The target, a bacterial GST N-terminal domain-containing protein: MSMLTLYVKTGCPYCAKVLAAVEELGLTIEEKNIADDAVAEELISLGGKRQVPYLVDSERSVAMYESDDIVDYLREHYGTNPMETEGETKPAHNGEEL

The starting design, an 89-residue minibinder: SIVERLMRKYRKELESLSEKDREKAVEVVKRVEENVDFLPFEFFDDLFKLLIAYLRGEKGMEAFEEFFSGFEPETKEKILKIVEEVLNR

This is the structural model for those sequences.
């Protein structure tokens, strides 16, 4: 349902770090490899830099560089709380209260 | 630039090095950035820390081989060649 895209380069350990987190969280992600020049041009137009990994979350309109920031983002927004119980009054969803 | 950002971040650590050694660390970063076009800042941050540790005598050349071991062989060899050429001159 959600559309996650990760711009990668084959053999990049920082990209592998993010992909491991995606698998751990059970998420589906579209990988686009900058070995393809059209993909590299797309990445530059979106983020301004030819650097990987780069995440686009089109459902939440978020995009970011840096593998550690990407992993933290995915865990925060797509992670399951192990201590969460059903029926609690504090669901983590769009009922935000800034 | 990446170099300017690193020099600001590691200003105190760089004070322990000679000007010649600081120039070597900067040259490695510049040449790697020019020759490998997908690397994130995270890589250069880790590389710069290792360069400083090497120049202080705390790490040997083998530490770079270990650091690059996660890359494809072509990328690893390209980066290692730059590191060796700059640091051994």

The site centres on the target's Lys9 to Tyr14, Arg50 to Val52 and Glu66 to Asp68. From the binder, a loop carrying Asp37, Phe38 and Pro40 meets this surface, along with helix 3 and a second loop carrying Phe71 and Glu72. All structures and changes in binding here come from computation, not measurement. Each mutant makes substitutions in the reference, the best binder design so far.

The first mutant changes glutamate 13 to phenylalanine, phenylalanine 38 to tyrosine and glutamate 72 to aspartate. Binder Glu13 has no steady contact, Glu72 rests on target Gly11, and Phe38 lies against target Lys9, Cys12 and Val52, sharing a backbone hydrogen bond with Val52. The mutant is predicted to bind better and becomes the reference. Tyr38 keeps those contacts, Asp72 grazes target Thr10 and Gly11, and Phe13 finds no steady partner, so the contacts leave the gain unexplained.

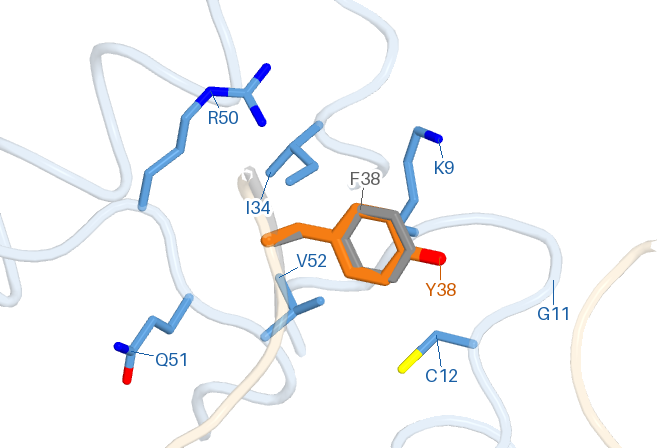
Phenylalanine 38 to tyrosine, with the old side chain gray, the new one orange, and target residues, including Lys9, Cys12 and Val52, blue. Each close-up shows one of several predicted models, with close polar atoms joined by dashes; the text counts only contacts that most of the models share.

Aspartate 37 to phenylalanine, proline 40 to valine and glycine 70 to leucine come together. Asp37 forms a salt bridge with target Arg50, Pro40 sits against target Tyr14, and Gly70 skims target Gly11 and Pro13. Predicted binding is far worse. The binder can no longer be placed reliably, perhaps because it loses both a charge pair and proline's restraint on the loop.

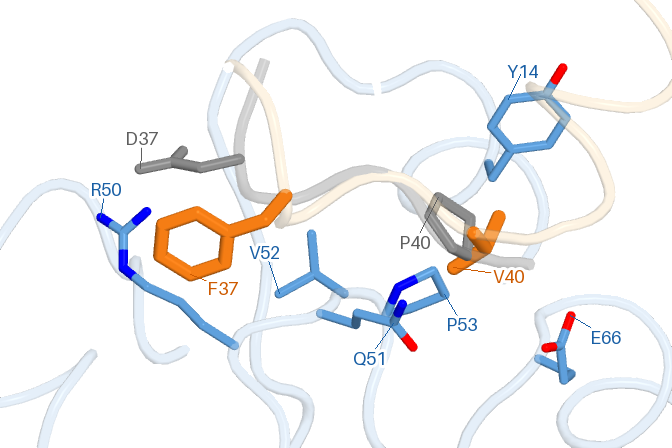
Proline 40 to valine and aspartate 37 to phenylalanine, near target Tyr14 and Arg50.

Tyrosine 38 to tryptophan alters only the ring beside target Lys9, Cys12 and Val52. By the model, this mutant is more likely to bind, and it is carried forward. Trp38 retains the packing and backbone hydrogen bond and also reaches target Ile34. The broader indole probably covers this patch more fully.

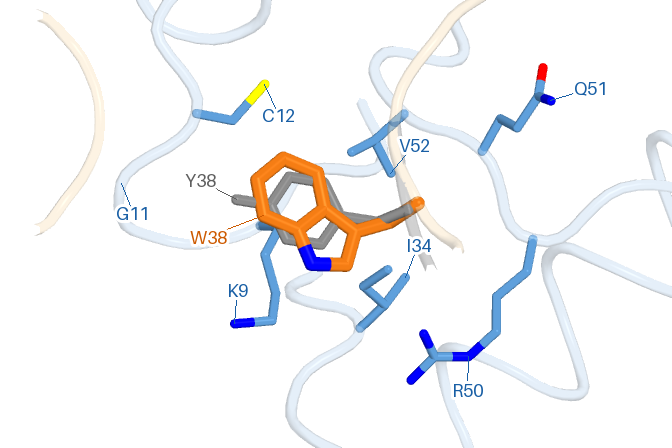
Tyrosine 38 to tryptophan, among target Lys9, Cys12, Ile34 and Val52.

Phenylalanine 71 to leucine replaces the loop residue resting on target Pro13. The mutant is predicted to bind far worse. Leu71 still meets Pro13, but binder Trp38 loses target Ile34. Aromatic faces stack well on proline, and leucine may seat the binder differently.

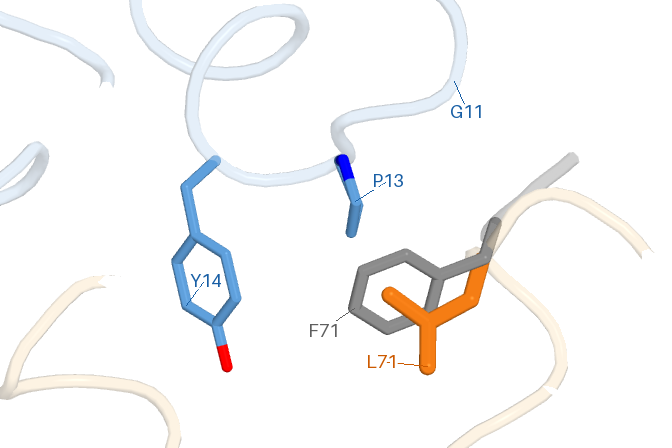
Phenylalanine 71 to leucine, beside target Pro13.

The next mutant combines aspartate 37 to glutamate, phenylalanine 41 to histidine and aspartate 72 to isoleucine. In the reference, Asp37 pairs with target Arg50, while Phe41 and Asp72 make backbone hydrogen bonds to target Glu66 and Gly11, respectively. The model finds binding far less likely. His41 adds packing against Glu66, but the salt bridge and the Gly11 hydrogen bond disappear, and either loss could matter.

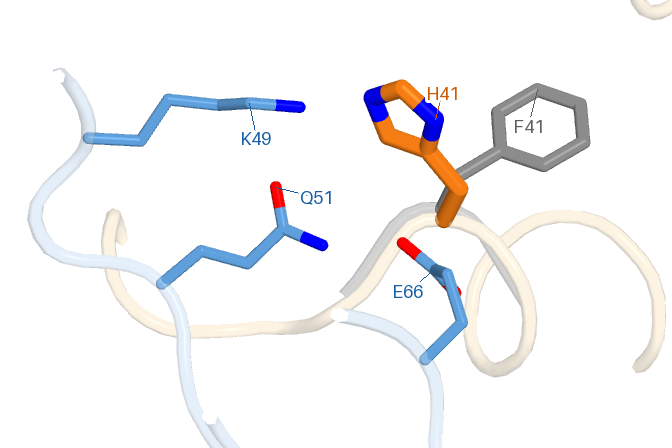
Phenylalanine 41 to histidine, near target Gln51 and Glu66.

Glutamate 58 to lysine reverses the charge of a loop residue with no steady target contact. Predicted binding is essentially unchanged, and the reference stays. Lys58 also lacks a partner and probably lies too far away to matter.

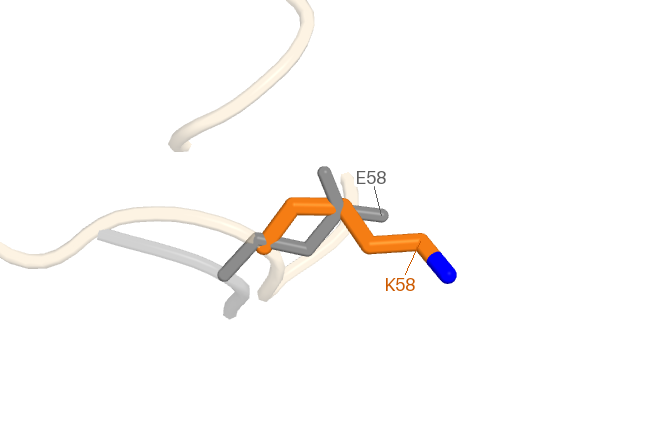
Glutamate 58 to lysine, with no target residue close enough to draw.

In helix 3, phenylalanine 43 to valine shortens a side chain that leans on target Tyr14. This mutant is far less likely to bind, by the model. No dependable arrangement of the complex emerges. Valine may be too short to reach the tyrosine, and its branching suits helices poorly.

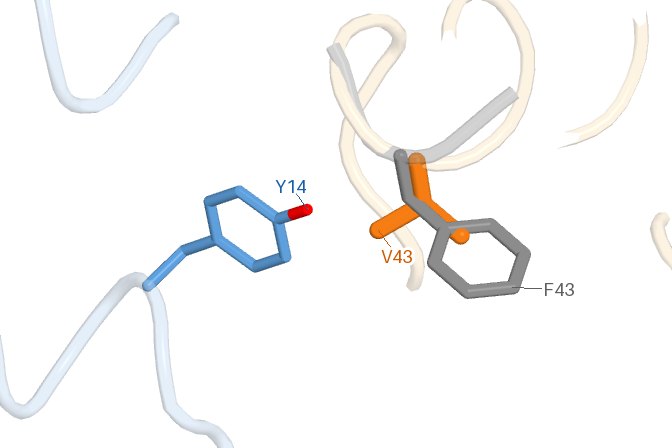
Phenylalanine 43 to valine, beside target Tyr14.

Proline 40 to aspartate changes another partner of target Tyr14. The prediction is for much worse binding. Asp40 gives up that packing and lies near target Glu66, although binder Glu42 gains contact with target Asp68. Lost nonpolar contact and repulsion between carboxylates are likely causes.

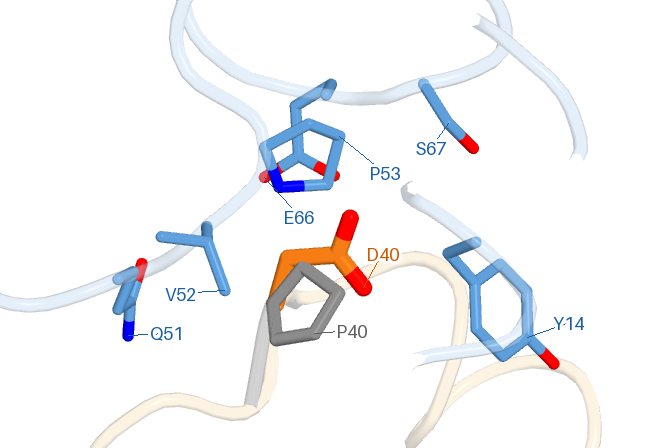
Proline 40 to aspartate, near target Tyr14 and Glu66.

Leucine 39 to arginine affects a loop residue that only brushes target Gln51. Binding is predicted to be far worse. The model cannot settle on a placement, which so light a contact does not explain. The leucine may help shape the binder's own loop.

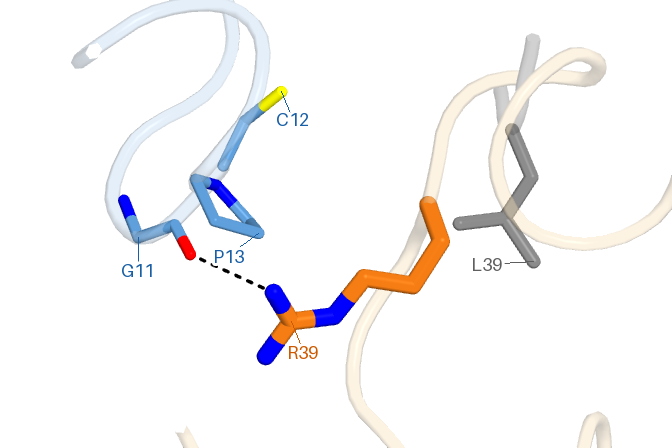
Leucine 39 to arginine, near target Gly11, Cys12 and Pro13.

Alanine 53 to arginine lengthens a helix 3 residue that has no steady target contact. The mutant is predicted to bind better and takes over as the reference. Arg53 makes no steady contact either, so the cause is unclear, though attraction to the target's acidic C-terminal tail is possible.

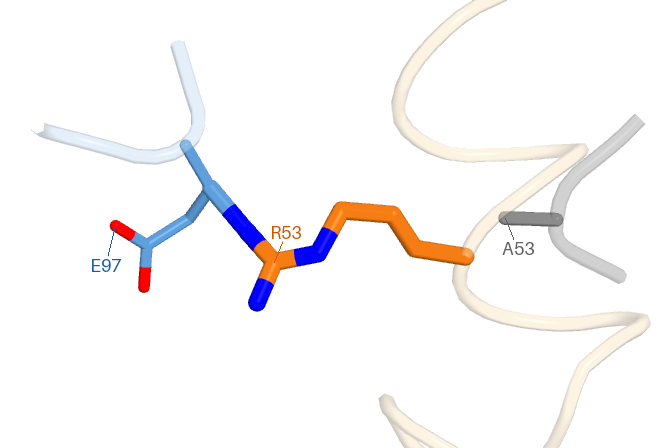
Alanine 53 to arginine, with target Glu97.

Proline 40 to phenylalanine is joined by aspartate 46 to leucine and lysine 59 to asparagine. Pro40 presses on target Tyr14, Asp46 grazes it, and Lys59 has no steady partner. The model makes this mutant far less likely to bind. Its position on the target is uncertain. A bulky ring may not fit where proline did, but the substitutions cannot be judged separately.

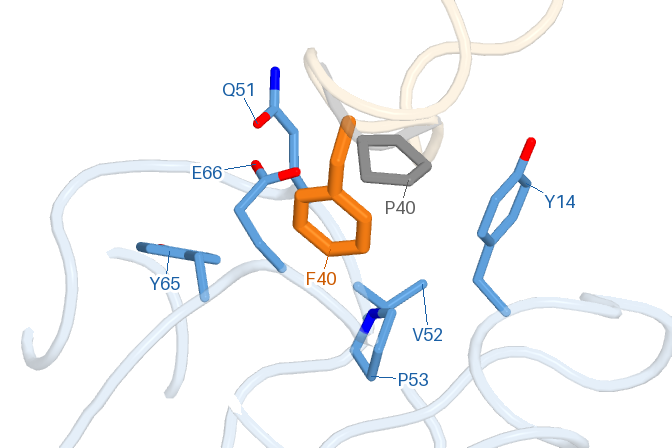
Proline 40 to phenylalanine, laid onto the reference's pose near target Tyr14 and Glu66.

Another mutant takes glutamate 42 to aspartate, phenylalanine 67 to methionine and aspartate 72 to glutamate. Glu42 lies against target Tyr14, Glu66 and Ser67, hydrogen bonding to Ser67 and to the backbone of Ser67 and Asp68. Binder Phe67 skims Tyr14, and Asp72 bonds to target Gly11. Predicted binding falls sharply. Asp42 loses the bonds to Ser67 and Asp68 yet remains near the target's acids, Met67 still skims Tyr14, and Glu72 loses its backbone bond. Aspartate's shorter reach at 42 plausibly contributes.

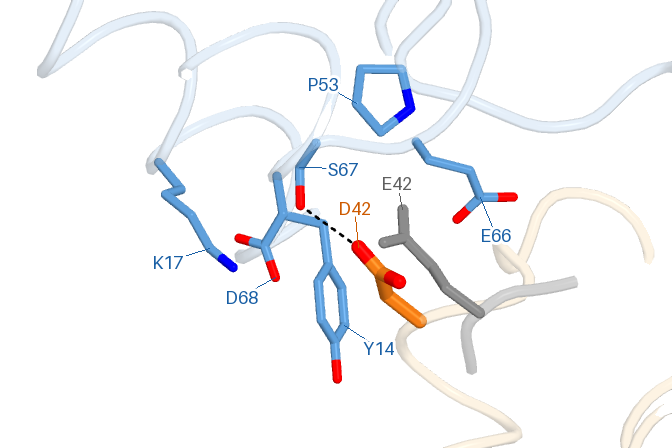
Glutamate 42 to aspartate, near target Tyr14, Glu66, Ser67 and Asp68.

Tryptophan 38 to phenylalanine and arginine 53 to alanine restore starting residues, alongside phenylalanine 41 to serine. Trp38 covers its patch as far as target Ile34, Phe41 lightly touches target Gln51 and Glu66, and Arg53 has no steady contact. The mutant is predicted to bind far worse. Phe38 misses Ile34, and binder Asp72 no longer rests against target Gly11. Undoing earlier gains probably counts, and Ser41 may add to the cost.

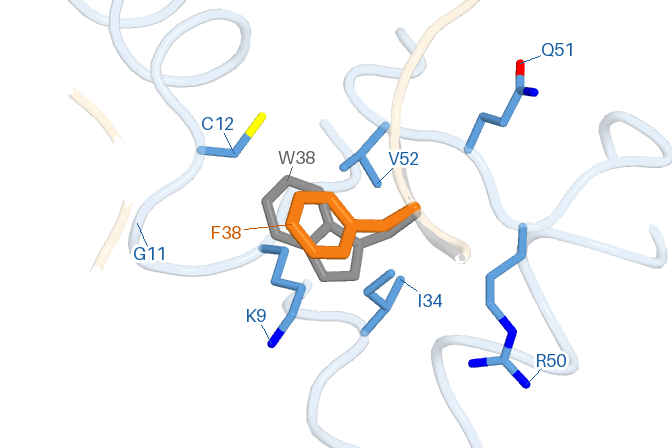
Tryptophan 38 to phenylalanine, among target Lys9, Cys12, Ile34 and Val52.

Aspartate 37 to glutamate, phenylalanine 67 to leucine and phenylalanine 71 to tryptophan alter the bridge to target Arg50, a slight touch on target Tyr14 and the packing against target Pro13. Binding becomes much less likely, by the model. Trp71 reaches both Pro13 and Tyr14, but the salt bridge goes, as do binder Trp38's contact with target Ile34 and Asp72's hold on target Gly11. The larger ring may displace its loop.

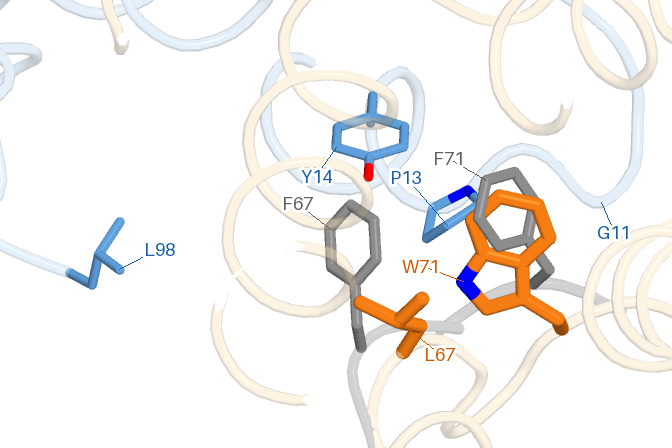
Phenylalanine 71 to tryptophan and phenylalanine 67 to leucine, near target Pro13 and Tyr14.

Lysine 30 to arginine, phenylalanine 43 to methionine and phenylalanine 68 to leucine fall in helices 2, 3 and 4. Only Phe43 has a steady partner, target Tyr14. This mutant is predicted to bind better, and all three substitutions are kept. Met43 still lies against Tyr14, suggesting that a long, flexible nonpolar chain can serve where valine does not. Arg30 and Leu68 make no steady contact, and no single substitution can be credited.

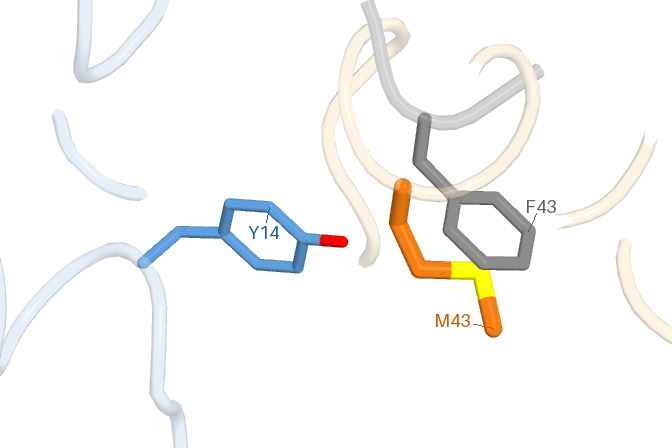
Phenylalanine 43 to methionine, beside target Tyr14.

Aspartate 37 to tryptophan, glutamate 42 to lysine and aspartate 72 to methionine replace acids that engage target Arg50, Ser67 and Gly11, respectively. Modelled binding is far worse. No reliable complex is found. Although lysine might seem suited to the target's nearby acids, it cannot accept hydrogen bonds as glutamate does, which may compound the loss of the salt bridge.

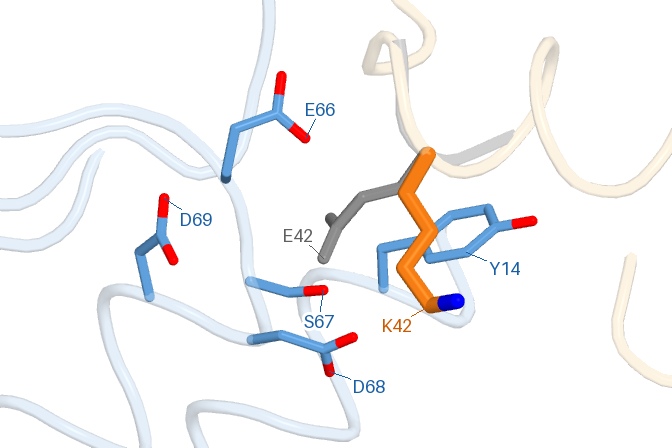
Glutamate 42 to lysine, near target Glu66, Ser67 and Asp68.

Arginine 30 to lysine accompanies tryptophan 38 to tyrosine and aspartate 72 to glutamate. Arg30 has no steady partner, Asp72 bonds to target Gly11, and Trp38 now meets target Lys9, Cys12 and Val52 without Ile34. The mutant is less likely to bind, by the model. Its contacts are unchanged and offer no explanation, though the result agrees with the earlier preference for tryptophan.

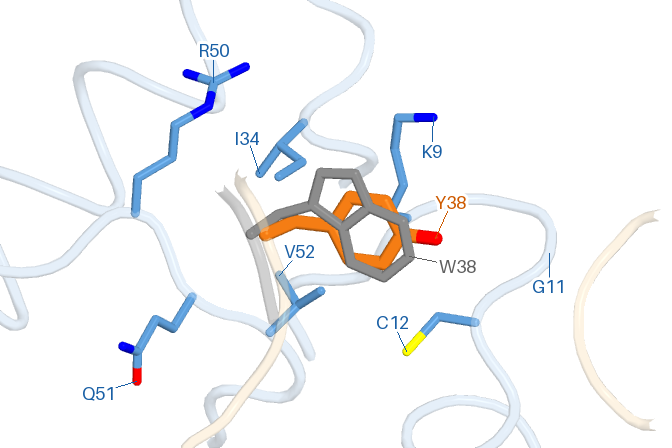
Tryptophan 38 to tyrosine, among target Lys9, Cys12 and Val52.

The best design is therefore the standing reference: SIVERLMRKYRKFLESLSEKDREKAVEVVRRVEENVDWLPFEMFDDLFKLLIRYLRGEKGMEAFEEFLSGFDPETKEKILKIVEEVLNR

It differs from the start by Phe13, Arg30, Trp38, Met43, Arg53, Leu68 and Asp72, and is predicted to bind far better. In its confidently modelled interface, the target's tail, Asn94 to Leu98, also lies against binder Lys9, Tyr10, Phe13, Lys49, Ile52 and Arg53. This may explain a role for Phe13 and Arg53, although neither shows steady contact when introduced.

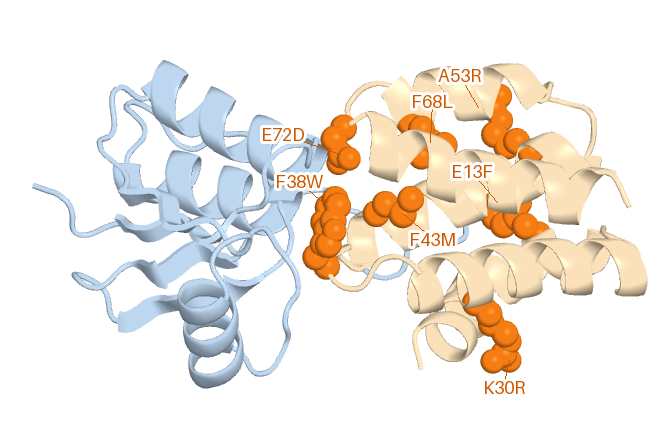
The final complex, with the target pale blue, the binder pale orange and side chains that differ from the start as orange spheres.

Against this target, the predictions favor a binder with a large aromatic residue at 38, preferably tryptophan, and phenylalanine at 71 against target Pro13. Around target Tyr14 they favor proline at 40 and a sizeable nonpolar side chain, methionine or phenylalanine, at 43. They also favor keeping Asp37 for target Arg50, Glu42 for target Ser67 and Asp68, and Asp72 beside target Gly11, though this evidence comes from combined substitutions. The changes to avoid are arginine at 39, aspartate at 40, valine at 43, leucine at 71 and, less certainly, any change in the length of the acids at 37 and 42.